# A helical minibinder against an HU family protein

The target is an HU family DNA-binding protein from Candidatus Accumulibacter. The site considered here runs along its N-terminal helices and onto the neighboring strands and loops, where aliphatic side chains lie among polar and charged ones.

Target sequence: MNTPELIAIVAQMTEQPRESVEDCVRTALAVIAGALSDHEVVKLAGLGRMQVRQVGVERLVRLAPHLPERYIAPHAVHFRPNRRLRAEIDFRAGEA

The binder has 64 residues and two helices. Its starting sequence is: MPTKEELEEAAEFFAALSEAAIKRFIKEIKNNDTKDEEKIEELKKFLSDYTTILTSMKKALEKS

Here is the predicted structure of the unmutated complex.
């Protein structure tokens, strides 16, 4: 399920204007992206938590000839499912 | 037409996103010395929309 699909389903089930639902969803995502950009942990109730982790070594980089060198380290967003979600995933796979 | 299961999944995901955003808003207002009426107004608008949508989702699930 992607963002447009989520917006469509929520708008349909609530009979709310798609624009209002879209604004709400996109605002929440922007706020979450901001928190992650600040290296804050984001907990998603019923799903798990997201956190930013350094995944590579710091490297000296010049982005353009006229700019000074600066140290840059690569980061990634890491998602850890909560225990309930992991157990449910395993259980449903066993029922297939 | 979405199934009841699809409606429930969408509602759960929407609630999780919204709760995370609300917690971040509150943290920013408390921890940031921003006496910025703009940030408070953003939170108020978000809460109004969220409450309306959530109430309607609950009603839709009860009819399914």
């Amino acid at each position: 399920m992607n963002t447009p699909e989520l917006i469509a389903i929520v708008a349909q089930m609530t009979e709310q204007p798609r624009e209002s639902v879209e604004d709400c969803v996109r605002t929440a995502l922007a706020v979450i992206a901001g928190a992650l950009s600040d290296h804050e942990v984001v907990k998603l109730a019923g799903l798990g938590r997201m956190q930013v982790r350094q995944v590579g070594v710091e490297r000296l980089v010049r982005l353009a000839p006229h700019l000074p060198e600066r140290y840059i380290a690569p980061h990634a967003v890491h998602f850890r499912p909560n225990r309930r979600l992991r157990a449910e995933i395993d259980f449903r796979a066993g029922e297939a | 037409m979405p199934t009841k299961e699809e409606l429930e999944e969408a509602a759960e995901f929407f609630a999780a996103l919204s709760e995370a955003a609300i917690k971040r808003f509150i943290k920013e207002i408390k921890n940031n010395d921003t006496k910025d009426e703009e940030k408070i107004e953003e939170l108020k608008k978000f809460l109004s929309d969220y409450t309306t949508i959530l109430t309607s989702m609950k009603k839709a699930l009860e009819k399914s």

All structures, and every gain or loss in binding described here, come from computation and have not been checked by experiment. Each step mutates the current lead, meaning the best design so far, which at first is the starting sequence.

## Positions along both binder helices

Step 1 combines A21I in helix 1 with T52W in helix 2, and the variant scores below the start. Both mutations add hydrophobic bulk, but neither design can be placed reliably on the target, so contacts offer no explanation.

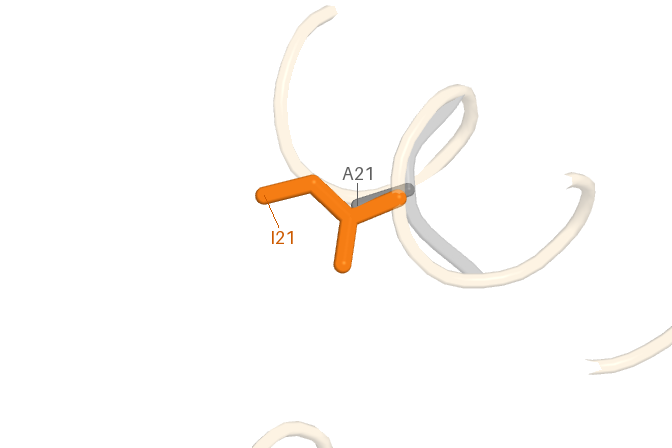
Close-up of A21I with the old binder laid onto the new pose, the old side chain gray and the new one orange; target residues, blue in close-ups, are too distant to be drawn here. Dashes in these pictures mark polar contacts in a single prediction; the discussion ignores those that don't recur across predictions.

In step 2, D49Y and A60V are together predicted to weaken binding. Helix 2 trades a carboxylate for an aromatic ring and a methyl group for a branched side chain. The binding geometry remains uncertain, and so does the cause.

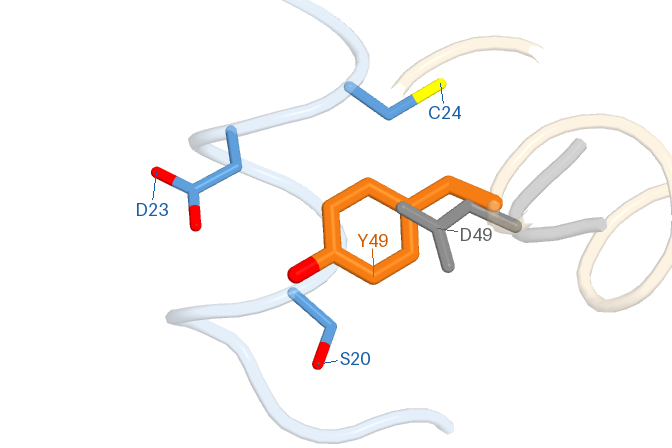
D49Y with target residues S20, D23 and C24.

Step 3 pairs P2Q with F25H and is computed to be unfavorable. It removes a proline from the N-terminal loop and puts a more polar ring on helix 1. There is again no dependable complex to interpret, and the starting design remains the current lead.

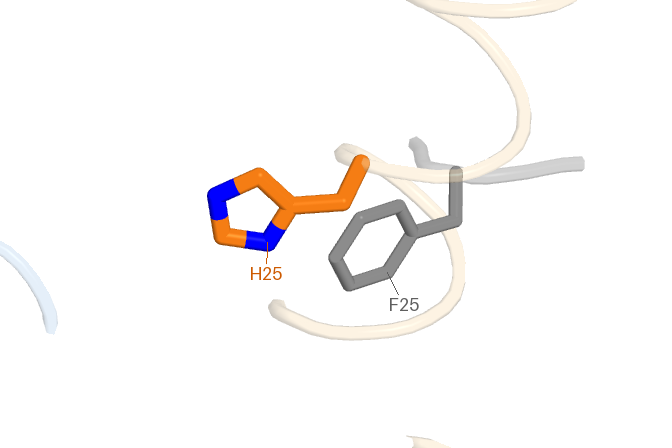
F25H with the old binder laid onto the new pose and no target residue near enough to draw.

Step 4 makes Y50T alone, and the variant is predicted to bind more tightly. The binder now takes a well-defined position, in which T50 on helix 2 only grazes target C24. Since threonine contributes so little contact, the gain plausibly comes from removing a ring that kept the helices from settling against the target. Y50T is carried forward.

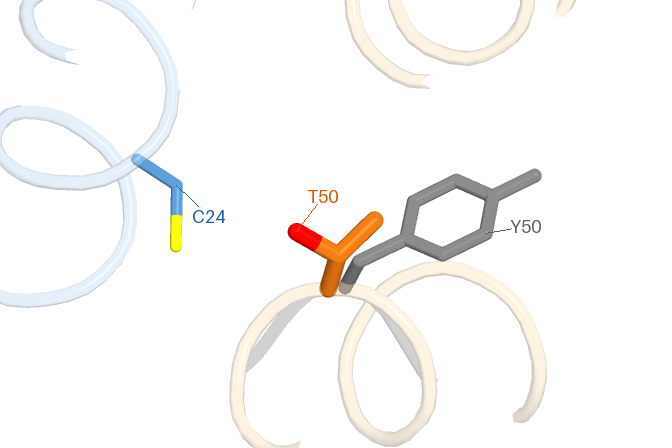
Y50T beside target C24.

## Helix 1 and the N-terminal loop

Step 5 introduces A10F and R24E, a pair predicted to be very harmful. In the current lead, binder A10 rests on target I9, while binder R24 lies across target V31 and A35 and forms a salt bridge with D38. The variant has no reliable placement. Phenylalanine may crowd I9, and glutamate may be repelled by D38, but the two effects cannot be separated.

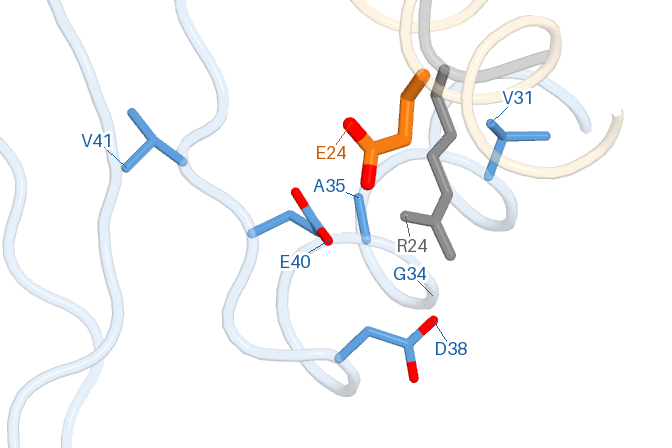
R24E laid onto the earlier design's pose, with target residues including V31, A35, D38 and E40.

Step 6 tries P2V with R24V, and predicted binding is essentially unchanged. Binder position 2 shifts from target Q12 to I9. V24 keeps the contacts with target V31 and A35 but gives up the bridge to D38. Elsewhere, binder A11 gains target M13 and binder F14 gains V10, while binder K27 loses its bridge to E40 and binder M57 leaves V10.

Arginine at position 24 thus appears replaceable when the nonpolar contact survives, although new packing may be offsetting a cost. Neither mutation is kept.

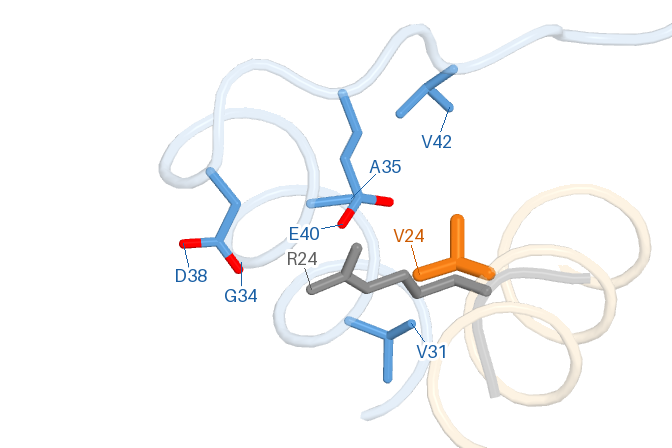
R24V among target residues including V31, A35, D38 and E40.

Step 7, A21L, scores far below the current lead. Binder A21 fits against target A28 and V31, and with leucine there the complex is no longer modelled with confidence. The likely reason is that the helices approach closely enough to leave room for little more than a methyl group.

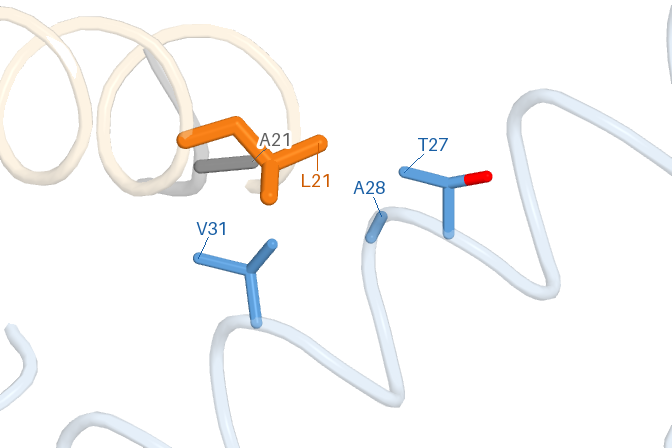
A21L facing target T27, A28 and V31.

In step 8, L7M is predicted to strengthen binding greatly. Near the start of helix 1, both the old and new side chains contact target M13, and binder P2 now also reaches target I9. Unbranched, flexible methionine may adapt to this surface better than leucine, though so modest a change in contacts does not fully explain the size of the gain. L7M joins Y50T in the current lead.

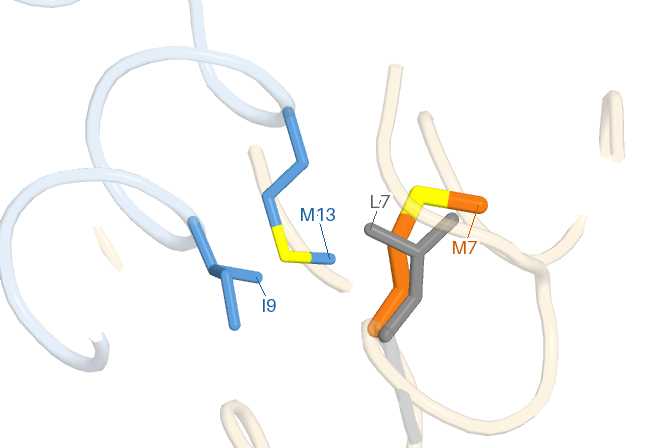
L7M with target I9 and M13.

## The central groove and the patch around target M13

Step 9 combines L17M with A21I and is computed to be strongly unfavorable. Before the change, binder L17 meets target L29 and binder A21 meets A28 and V31; afterward the binder's position is uncertain. Crowding at position 21 would agree with step 7, but the methionine may also contribute.

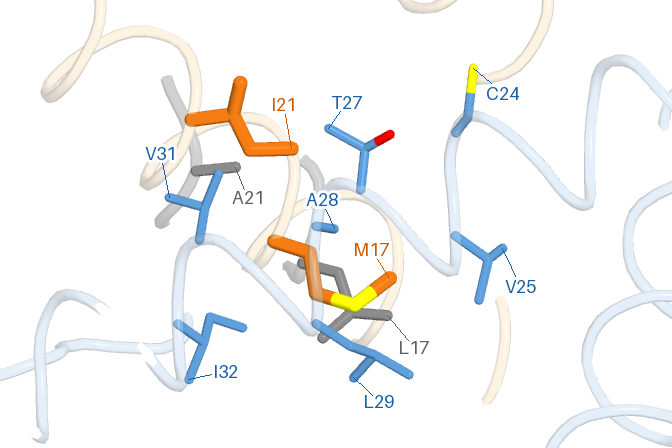
L17M and A21I with target residues including A28, L29, V31 and I32.

Step 10 makes L17I and F46Y, and the variant scores above the current lead. Where binder L17 touched target L29, I17 also engages A28 and I32. On helix 2, Y46 retains the phenylalanine's contacts with target C24 and T27 but loses A28. Isoleucine branches closer to the backbone and may fill this aliphatic groove better, although the gain belongs to the pair. Both mutations are retained.

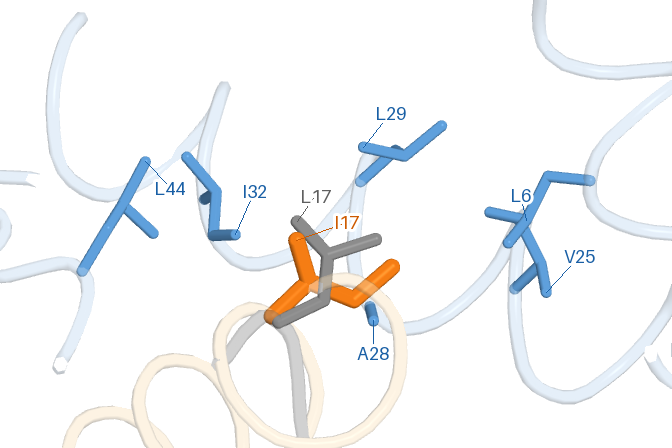
L17I among target L6, V25, A28, L29, I32 and L44.

With M57W in step 11, the design is predicted to bind much more weakly. Binder M57, toward the end of helix 2, nestles among target V10, M13 and T14, whereas the tryptophan variant cannot be positioned with any certainty. A broad, rigid indole probably does not fit the space that a slender methionine occupies.

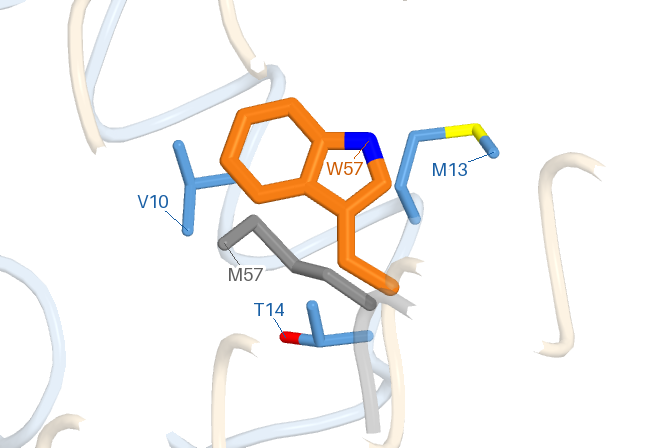
M57W with target V10, M13 and T14.

Step 12 applies A21L to the current lead, and it is again predicted to be very harmful. This time the complex stays well defined, and L21 still touches target A28 and V31. However, binder R24 loses target A35, and binder Y46 slips from target C24 to D23. These shifts suggest that the larger side chain keeps its own contacts by displacing its neighbors.

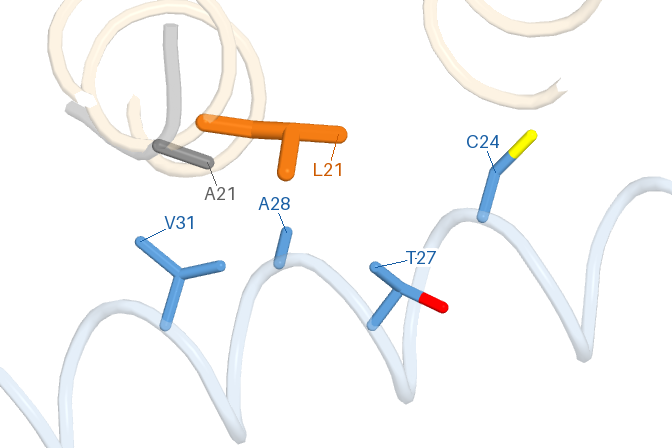
A21L with target C24, T27, A28 and V31.

## The interface edges and neighboring helical contacts

Step 13 brings E12L together with S56A, a combination predicted to be helpful. On helix 1, E12 only brushes target G46, and L12 makes similarly light contact with A45, G46 and L47. On helix 2, A56 sits against target T14 just as serine did.

Removing a charge beside a nonpolar edge may ease burial, and alanine generally stabilizes a helix better than serine. Either could account for the gain, and both mutations enter the current lead.

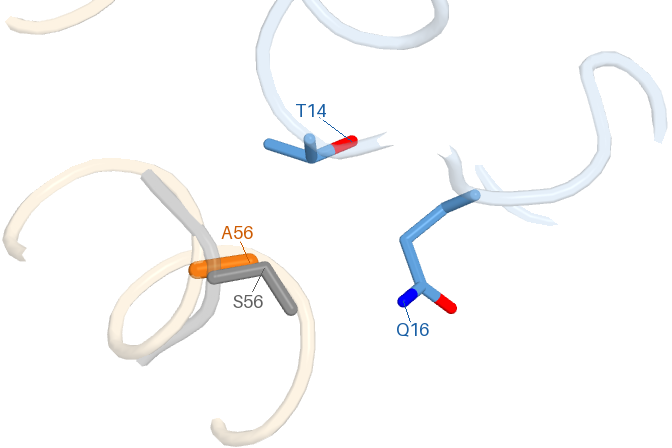
S56A beside target T14 and Q16.

Step 14, A20G, is predicted to weaken binding sharply. The binder's alanine rests its methyl group on target I32; glycine loses that contact and merely skims target K43 and L44. New contacts from binder A16 to target L47 and from binder E19 to target A45 do not compensate. Glycine probably leaves a gap and makes helix 1 less stable, so alanine stays.

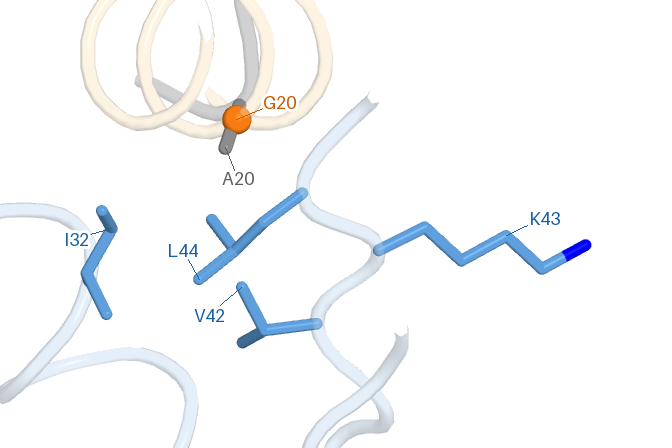
A20G with target I32, V42, K43 and L44.

In step 15, E19T with A21L scores far below the current lead. Binder T19 sits more closely on target A45 than glutamate did, and L21 adds target T27 to A28 and V31. Binder A10 also gains target M1, while binder L12 and A16 settle against L47.

Against this, binder R24 loses target A35 and its bridge to D38, and binder K27 loses its bridge to E40. Leucine is the likelier cause, given its behavior alone. The added packing may simply reflect a helix pushed into a poorer position.

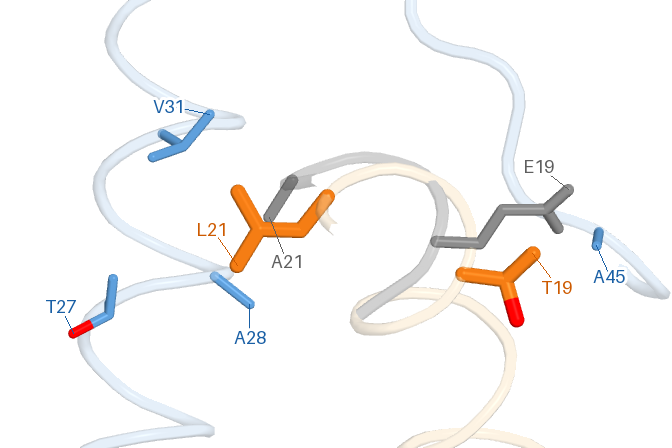
A21L and E19T with target T27, A28, V31 and A45.

Step 16 makes M57L, which is predicted to be harmless but brings no clear gain. Leucine covers the same target residues, V10, M13 and T14, and a salt bridge appears between binder E5 and target R92. Taken with M57W, this suggests that the patch accepts a medium-sized nonpolar side chain without needing sulfur. The current lead keeps methionine.

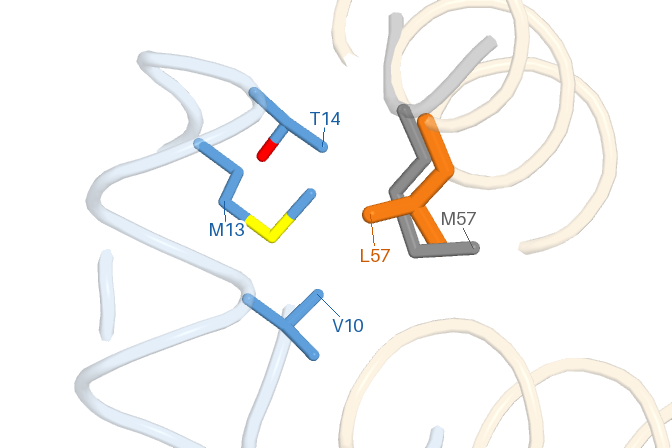
M57L with target V10, M13 and T14.

## The interface as a whole

The best design is the one reached in step 13. It carries L7M, E12L, L17I, F46Y, Y50T and S56A, scores far above the start, and has a confidently modelled interface.

Final sequence: MPTKEEMEEAALFFAAISEAAIKRFIKEIKNNDTKDEEKIEELKKYLSDTTTILTAMKKALEKS

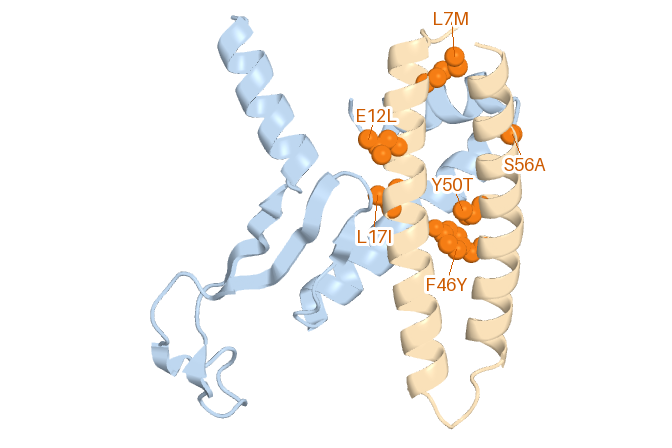
The whole final complex, with the target pale blue, the binder pale orange and the side chains that differ from the start shown as orange spheres.

The predictions favor a closely fitted, largely nonpolar face. At its center, binder I17 lies among target V25, A28, L29 and I32, with alanines at binder positions 20 and 21 where the helices come close. Binder F13, F14, F25 and I53 extend this face in the model, though their individual contributions are untested. At the acidic edge, binder R24 and K27 form salt bridges, while the valine variant suggests that nonpolar contact at position 24 can also serve.

Around target M13, the favored binder residues are methionine at position 7 and methionine or leucine at 57. Position 50 does better with threonine than tyrosine. I17 with Y46, and L12 with A56, are supported only as pairs.

The changes to avoid, according to the predictions, are added bulk at binder position 21, glycine at 20, tryptophan at 57, and phenylalanine at 10 combined with glutamate at 24. This target appears to reward hydrophobic side chains when their size and shape match the space available.